# Reading a minibinder's interface with L-carnitine dehydrogenase

The starting design is a helical minibinder of 63 residues, seated against a largely loop-built surface of L-carnitine dehydrogenase from Rhodobacterales.

Target sequence: MFERDWVCTDLQTVPKEWIDYNDHMNMAYYVMVFDTGLDEILDRKLGAGQSYTEASGQGPFVVQNHVHYIGELVEGDQFYCQYLLLAGDAKRVHIAGEMHKQSDGGLVCVMEQVLINVDHATRRSTPYPQDIQERIKELVAAHAEIPRPTQLGCSIGLHRQ

Starting binder sequence: SEEKEFIKKLKEELKENKYIEDLKEFAREHGFYLKSKALVEIVNLYKNGEDIEEVVKKHIEKR

Predicted starting complex, target first:
Amino acid sequence: MFERDWVCTDLQTVPKEWIDYNDHMNMAYYVMVFDTGLDEILDRKLGAGQSYTEASGQGPFVVQNHVHYIGELVEGDQFYCQYLLLAGDAKRVHIAGEMHKQSDGGLVCVMEQVLINVDHATRRSTPYPQDIQERIKELVAAHAEIPRPTQLGCSIGLHRQ
Amino acid sequence: SEEKEFIKKLKEELKENKYIEDLKEFAREHGFYLKSKALVEIVNLYKNGEDIEEVVKKHIEKR
Repeated sequence: MFERDWVCTDLQTVPKEWIDYNDHMNMAYYVMVFDTGLDEILDRKLGAGQSYTEASGQGPFVVQNHVHYIGELVEGDQFYCQYLLLAGDAKRVHIAGEMHKQSDGGLVCVMEQVLINVDHATRRSTPYPQDIQERIKELVAAHAEIPRPTQLGCSIGLHRQ
Repeated sequence: SEEKEFIKKLKEELKENKYIEDLKEFAREHGFYLKSKALVEIVNLYKNGEDIEEVVKKHIEKR
């Protein structure tokens, strides 16, 4: 049974190596951080992460990734990620992630992804085992009433407020 | 009280584990719930050597 709350990563710190010539965190590291945290969450909550892949030869491929960069992070800033499972079916999950700056709680980045389970031997999508499908349903249900980031579903473009 | 005893146990757990989802499970095992946002604040206070008792009391729920 899952709590009706975001799934959250540890508090992390921006190292100097992630800073670009504009003196803030390079956009690619936001994606790397989200991906790393997502792997942990898939493993811990669904049993669909690295341990699952090692045991089954199946694992997630990202088929869509949308990212909204809202605030900057600089060297030494602390931050964390949090995730919601928005929807799923037999072989896919739709996930939202938020990255927050610890000092003021400010939202700095939103991620929206679709993942699909793939059999590594055949390179074709395949349904998750039934127990994982059940955990996906349960986590989606636990997250159903949590307010979503407003950035979800937005097309790329020059939008008016 | 049950809350004061839990806070003592939580302080001991924080010495060894600051992972938010583990701390949620720890609380649940002791009959309590703390949401992610509260635990982030608690971990931050703990890392800074600050007292966590008031933040825990403010956010803790009995389960």

Every structure and outcome here comes from a prediction, and none has been measured.

The binder lays its second and third helices along the target loop running from Glu3 to Leu11. From helix 2, Ile20 rests against target Cys8, Glu21 and Asp22 pair with target Lys45 and Arg44 on a nearby helix, and Lys24 pairs with target Asp5. From helix 3, Ser36 hydrogen-bonds to the target loop, while Val40 and Asn44 lean on target Tyr80 and Gln102. The binder's own loops contribute Tyr19, Tyr33 and Arg63.

Each variant is built on, and compared with, the best design so far, which I call the parent sequence.

## 1. His30 to Asn

Here's what His30 to Asn does to this binder: it leaves predicted affinity about the same. Position 30 lies in helix 2, and neither side chain keeps up any contact with the target, so there is apparently little to gain or lose. The parent sequence keeps His30.

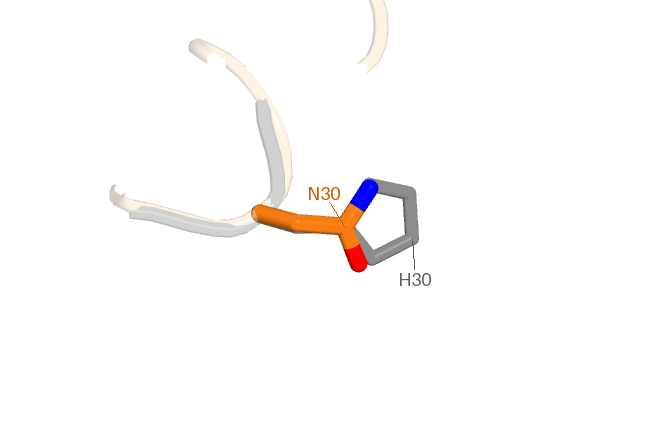
His30 to Asn, with the old side chain gray and the new one orange; target residues, blue in these close-ups, are here too distant to be drawn. These views use one predicted model apiece and draw its polar contacts as dashes; the description keeps to bonds found in a majority of the models.

## 2. Glu21 to Ala

Predicted binding to the target under Glu21 to Ala is severely impaired. Besides its salt bridge with target Lys45, this helix 2 glutamate lies against target Val7 and hydrogen-bonds to the backbone of Cys8. Alanine has neither its reach nor its charge, which probably explains why the variant has no dependable placement on the target. Glu21 stays.

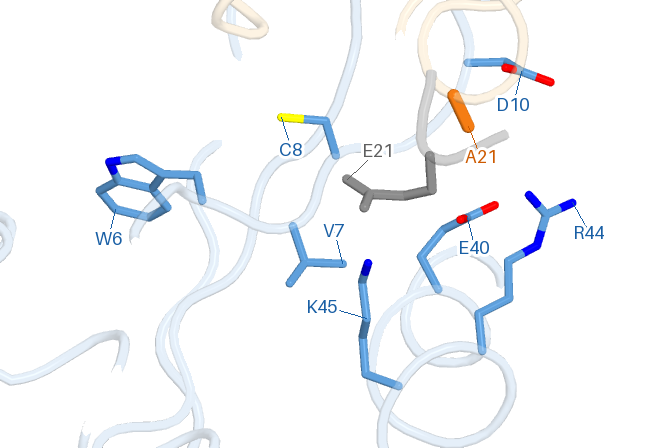
Glu21 to Ala, with target residues including Val7, Cys8, Arg44 and Lys45.

## 3. Val40 to Arg

Once Val40 to Arg is made, the binder is predicted to grip far more loosely than the parent sequence does. Valine offers target Tyr80 a compact, nonpolar surface from helix 3. With arginine the docking becomes uncertain, and I suspect that a long, charged chain is hard to accommodate there. The replacement is dropped.

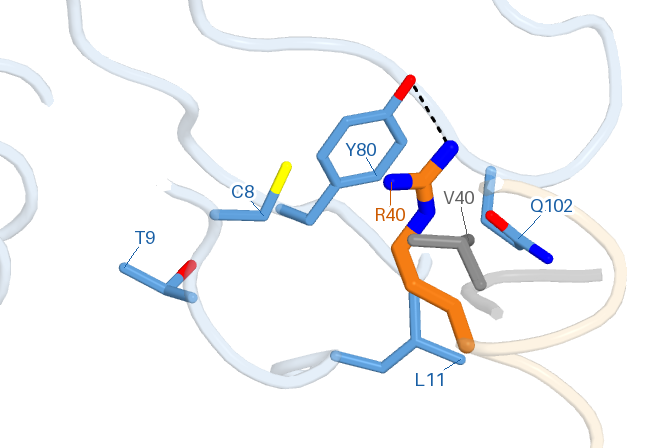
Val40 to Arg, near target Cys8, Leu11, Tyr80 and Gln102.

## 4. Asp22 to Glu and Tyr33 to Arg

Put simply, Asp22 to Glu with Tyr33 to Arg makes the modelled binder stick much less tightly. In the parent sequence, Asp22 forms a salt bridge with target Arg44, while loop residue Tyr33 lies against target Glu3 and hydrogen-bonds to Asp5. On charge alone both replacements look reasonable, since one keeps an acid and the other brings a base toward acids. Yet the variant cannot be placed reliably, and the loss cannot be assigned to either. Neither is kept.

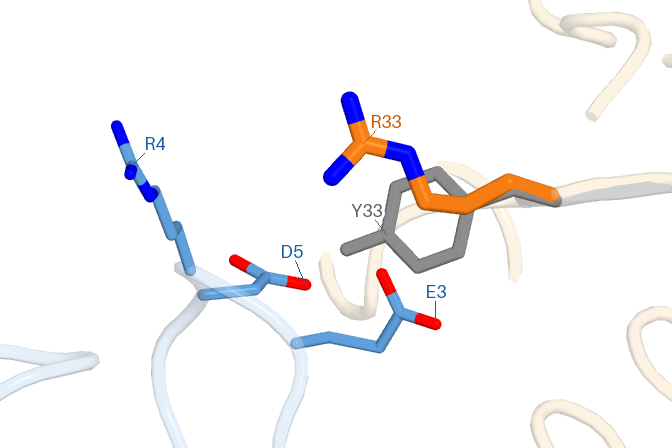
Tyr33 to Arg, with the variant laid onto the earlier design's pose beside target Glu3, Arg4 and Asp5.

## 5. Tyr19 to Pro and Ser36 to Lys

With Tyr19 to Pro and Ser36 to Lys, the binder is expected to bind much less tightly. Tyr19, just before helix 2, touches target Asp10 and Arg44 and hydrogen-bonds to Glu40. Ser36 nestles against target Cys8, bonding to Asp5 and the backbone of Trp6. Proline removes the aromatic ring and constrains the backbone, while lysine may be too large for serine's niche. Either could explain why no convincing complex emerges, and both are discarded.

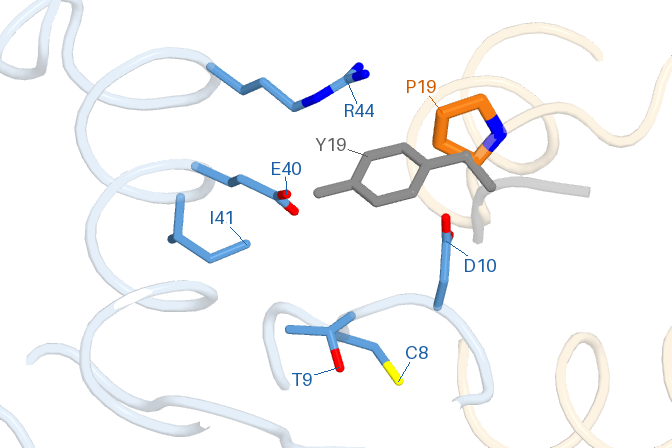
Tyr19 to Pro, superposed on the earlier design's pose near target Asp10, Glu40 and Arg44.

## 6. Tyr19 to Leu and Lys24 to Glu

Here's what Tyr19 to Leu and Lys24 to Glu do together: they sharply lower predicted affinity. Lys24 ordinarily pairs with target Asp5 and donates a hydrogen bond to the backbone of Trp6. Glutamate can do neither and would bring like charges together. That is a plausible cause, but leucine also gives up the bond to target Glu40, and the variant's position is too uncertain to inspect. The parent sequence stands.

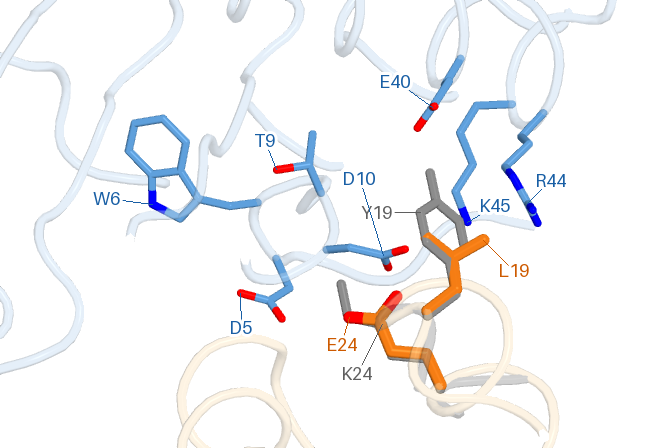
Tyr19 to Leu and Lys24 to Glu, overlaid on the earlier design's pose with target Asp5, Trp6, Asp10, Glu40 and Arg44.

## 7. Tyr19 to Phe and Ile20 to Val

Under Tyr19 to Phe and Ile20 to Val, computed binding is impaired. These are small subtractions: the hydroxyl that bonds to target Glu40, and one carbon of the side chain covering target Cys8. Even so, the binder no longer settles into a well-defined position. The fit around the start of helix 2 may be exacting, though the two effects cannot be separated. Neither replacement goes forward.

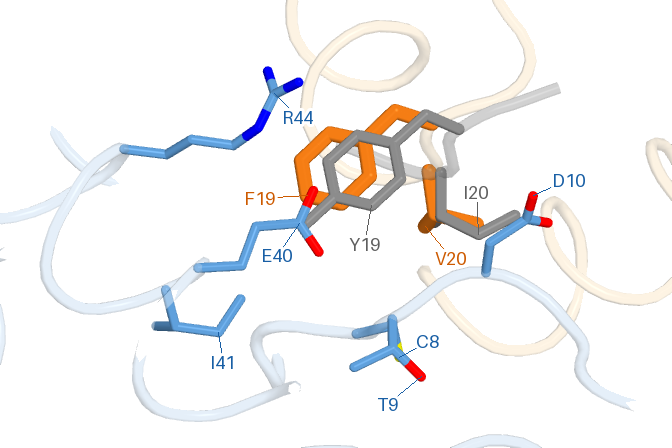
Tyr19 to Phe and Ile20 to Val, facing target Cys8, Thr9, Asp10, Glu40 and Arg44.

## 8. Glu21 to Gln and Asn44 to Asp

Once Glu21 to Gln and Asn44 to Asp are made, the predicted grip is far looser than that of the parent sequence. Glutamine keeps glutamate's shape but cannot form the salt bridge with target Lys45, and aspartate adds a charge where helix 3 meets target Gln102. The docking is unreliable. Given the alanine result, I suspect the lost charge at position 21, although Asp44 may contribute. Both are set aside.

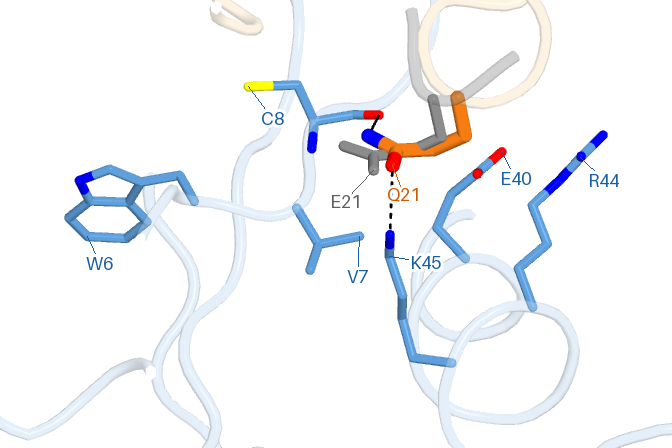
Glu21 to Gln, beside target Val7, Cys8, Arg44 and Lys45.

## 9. Tyr33 to Lys and Arg63 to Lys

In short, Tyr33 to Lys with Arg63 to Lys is predicted to make the binder stick far less tightly. Both original residues engage target Glu3, the tyrosine by packing and the terminal arginine through a salt bridge. The lysine variant finds no clear seat. As in variant 4, a positive chain may be a poor substitute for the ring at 33, but a second replacement again clouds the reading. The parent sequence is unchanged.

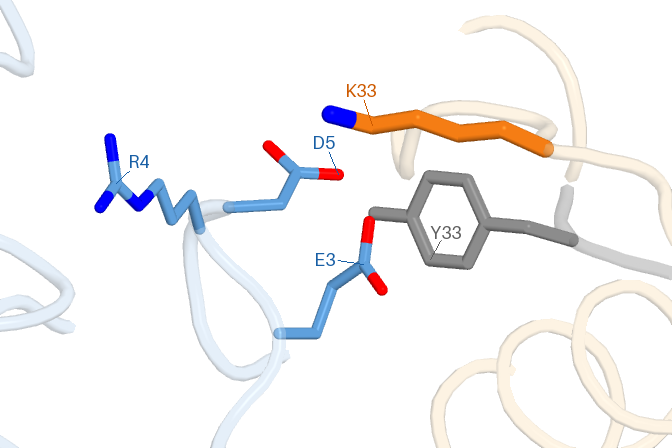
Tyr33 to Lys, next to target Glu3, Arg4 and Asp5.

## 10. Tyr33 to Phe

With Tyr33 to Phe, the binder is expected to bind more tightly. The hydrogen bond to target Asp5 goes with the hydroxyl, and the ring now lies against both Glu3 and Asp5. This replacement comes alone, so it earns the credit. My reading is that the ring is the useful part, and that the hydroxyl's bond did not repay the cost of shedding water. This variant becomes the parent sequence.

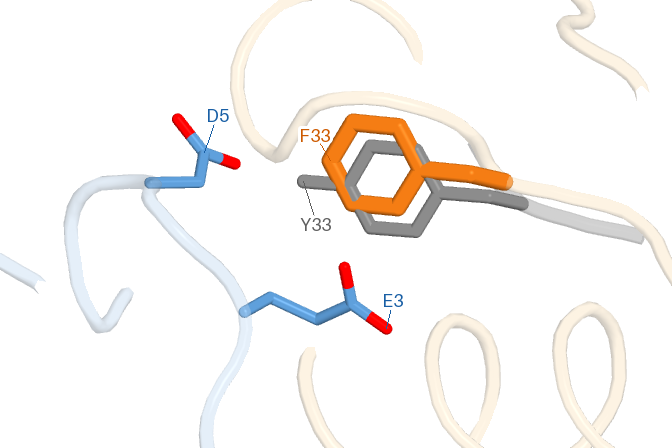
Tyr33 to Phe, with target Glu3 and Asp5.

## 11. Ser36 to Val

Here's what Ser36 to Val does: it lowers predicted affinity. Valine keeps the main-chain hydrogen bond to target Asp5 and touches Asp5, Trp6 and Cys8, but loses serine's side-chain bonds. Elsewhere, binder Tyr19 gains contact with target Thr9 and Glu40, including a hydrogen bond to Glu40 that had lapsed in the parent sequence. Those gains do not compensate, perhaps because a branched side chain sits awkwardly so close to the target loop. Valine is not adopted.

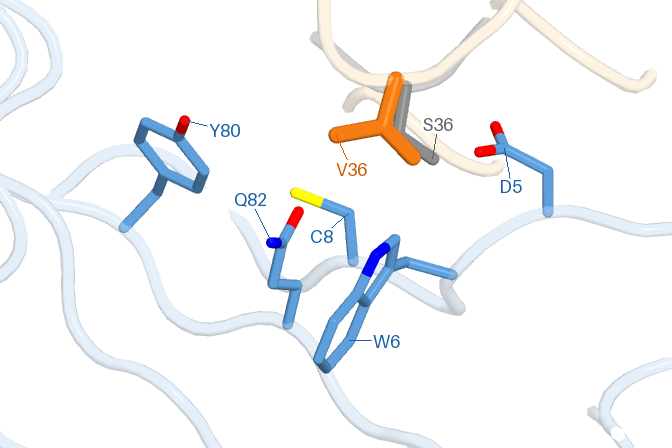
Ser36 to Val, among target Asp5, Trp6, Cys8, Tyr80 and Gln82.

## 12. Ile20 to Val and Phe33 to Leu

Modelled binding under Ile20 to Val and Phe33 to Leu is impaired. Valine still meets target Cys8, but the backbone hydrogen bond that Ile20 makes to target Asp10 in the parent sequence is gone. Leucine only grazes target Glu3 and leaves Asp5. New contacts, from binder Lys24 to target Glu3 and binder Asn44 to target Leu11, apparently cannot offset the losses at one or both sites. Ile20 and Phe33 stay.

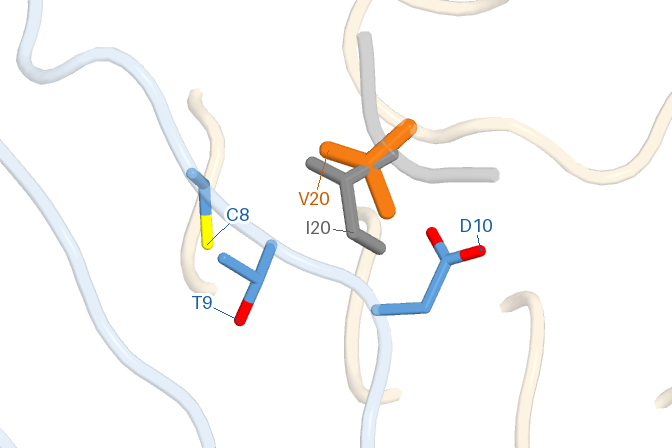
Ile20 to Val, alongside target Cys8, Thr9 and Asp10.

## 13. Lys35 to Phe

Once Lys35 to Phe is made, the binder is predicted to hold the target far more loosely than the parent sequence does. This loop residue just brushes target Asp5 both before and after, so the contacts do not explain the drop. Losing a positive charge near an acidic stretch could matter, but that is conjecture. Lys35 is retained.

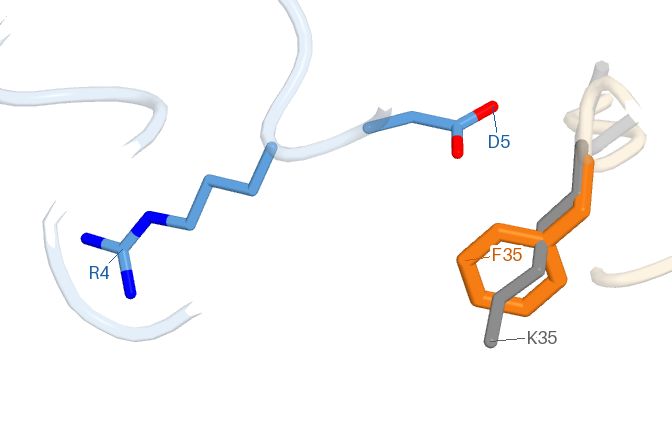
Lys35 to Phe, near target Arg4 and Asp5.

## 14. Ile20 to Leu and Asp22 to Ser

Put simply, Ile20 to Leu with Asp22 to Ser leaves the binder sticking much less tightly in the prediction. Leucine moves the branch point of the side chain facing target Cys8, and serine removes the charge that pairs with target Arg44. Either change could unseat helix 2, and with no trustworthy bound arrangement I cannot say which matters more. Neither is carried forward.

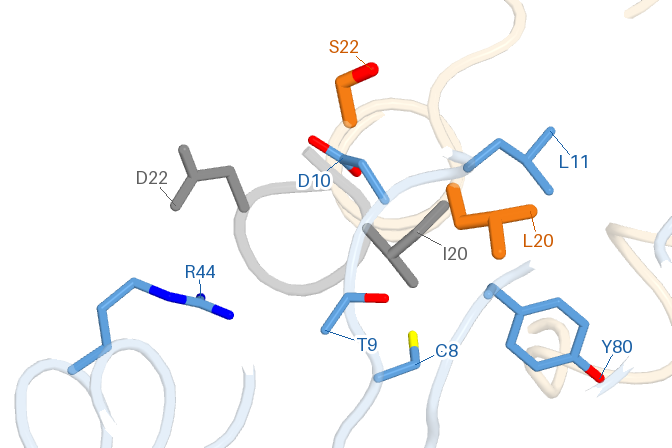
Ile20 to Leu and Asp22 to Ser, with target residues including Cys8, Asp10, Arg44 and Tyr80.

## 15. Tyr19 to His and Ser36 to Ala

With Tyr19 to His and Ser36 to Ala, tighter binding is expected. In the parent sequence, Tyr19 lies against target Asp10 and Arg44. Histidine keeps Asp10, leaves Arg44 and hydrogen-bonds to Glu40, while binder Glu21 shifts its packing from target Lys45 to Arg44. Alanine preserves the main-chain bond to target Asp5 and the contact with Cys8.

Serine's hydroxyl thus looks dispensable in this setting, which suggests that valine's trouble was bulk. Neither replacement is tested alone, so the gain belongs to the pair, and both join Phe33 in the parent sequence.

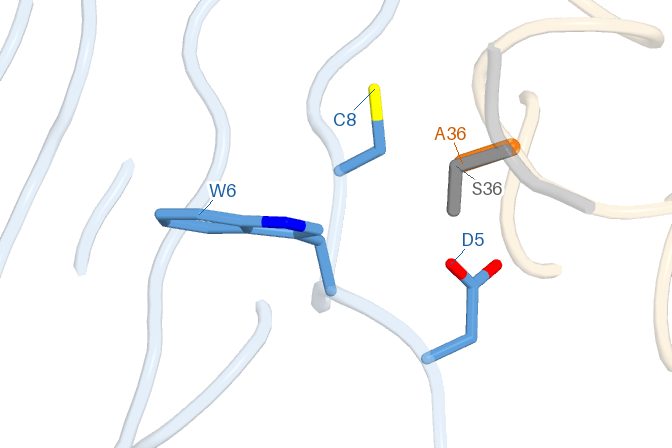
Ser36 to Ala, against target Asp5, Trp6 and Cys8.

## 16. Lys47 to Gln

As for Lys47 to Gln, it keeps computed affinity roughly unchanged. From this part of helix 3, either side chain makes only glancing contact with target Leu11 and Gln78, so the charge seems to count for little. The parent sequence keeps Lys47.

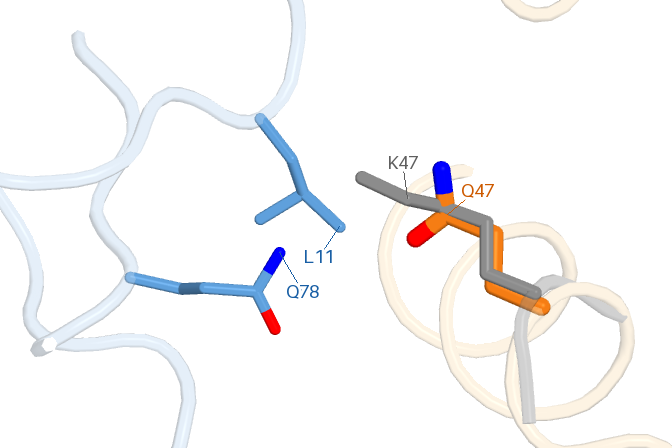
Lys47 to Gln, with target Leu11 and Gln78.

## 17. Lys18 to Glu and Ala36 to Leu

Binding under Lys18 to Glu and Ala36 to Leu is predicted to be greatly impaired. Leucine retains alanine's contacts and reaches target Gln82, but its neighbours suffer. Binder Lys24 loses its salt bridge with target Asp5 and touches Glu3 instead, and binder Phe33 also loses Asp5. I infer that the larger side chain disturbs the seating along this loop. Loop position 18 only skims target Asp10 in either form, though glutamate could add repulsion there. Both replacements are dropped.

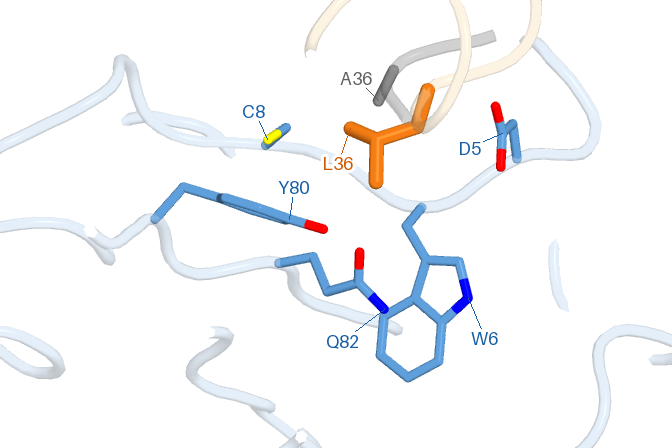
Ala36 to Leu, amid target Asp5, Trp6, Cys8, Tyr80 and Gln82.

## 18. Glu41 to Gln

Once Glu41 to Gln is made, the modelled grip is about as tight as that of the parent sequence. Although it follows Val40 in helix 3, this position has no lasting contact with the target as either acid or amide, which probably explains the indifference. Glu41 stays.

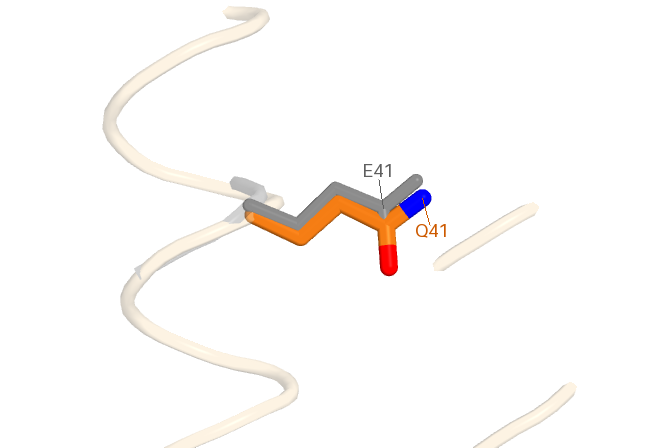
Glu41 to Gln, with no target residue near enough to draw.

## 19. Asn48 to Gln

Put simply, Asn48 to Gln is predicted to leave the binder sticking much as before. Lengthening this helix 3 amide by one carbon still gives it no persistent partner on the target. The parent sequence keeps Asn48.

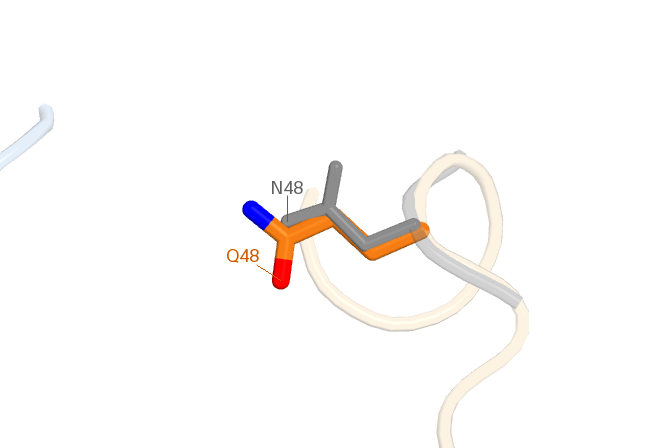
Asn48 to Gln, with the target too far away to appear.

## What the target wants from a binder

The best design overall is variant 15, which carries Tyr19 to His, Tyr33 to Phe and Ser36 to Ala. It is predicted to bind far better than the starting design, and its interface is modelled with confidence.

Final binder sequence: SEEKEFIKKLKEELKENKHIEDLKEFAREHGFFLKAKALVEIVNLYKNGEDIEEVVKKHIEKR

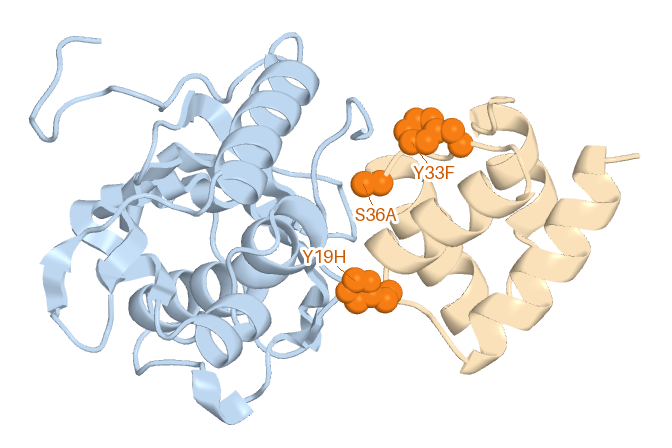
The whole final complex, with the target pale blue, the binder pale orange and the side chains that differ from the start as orange spheres.

The predictions favor a binder that follows the target loop closely and matches the charges on either side. Binder Glu21 and Asp22 supply acids for target Lys45 and Arg44, while binder Lys24 and Arg28 supply bases for target Asp5 and Glu3. Glu21 and Lys24 also hydrogen-bond to the loop's backbone. The evidence is most direct for Glu21, since Asp22 and Lys24 change only in paired replacements and Arg28 is untested.

Around these charges, shape appears decisive. The models favor a plain aromatic ring at binder position 33, isoleucine at 20 over target Cys8, a very small residue at 36, and compact valine at 40 against target Leu11 and Tyr80. At 19, a histidine that bonds to target Glu40 does well, at least alongside Ala36.

They argue against removing or reversing the paired charges, adding bulk at 36, putting arginine at 40, or trading the ring at 33 for a basic or aliphatic chain. Lys35 is also worth keeping, as phenylalanine there is costly despite little change in contact. The mild replacements tried at binder positions 30, 41, 47 and 48, at or beyond the edge of the interface, leave predicted binding about where it was.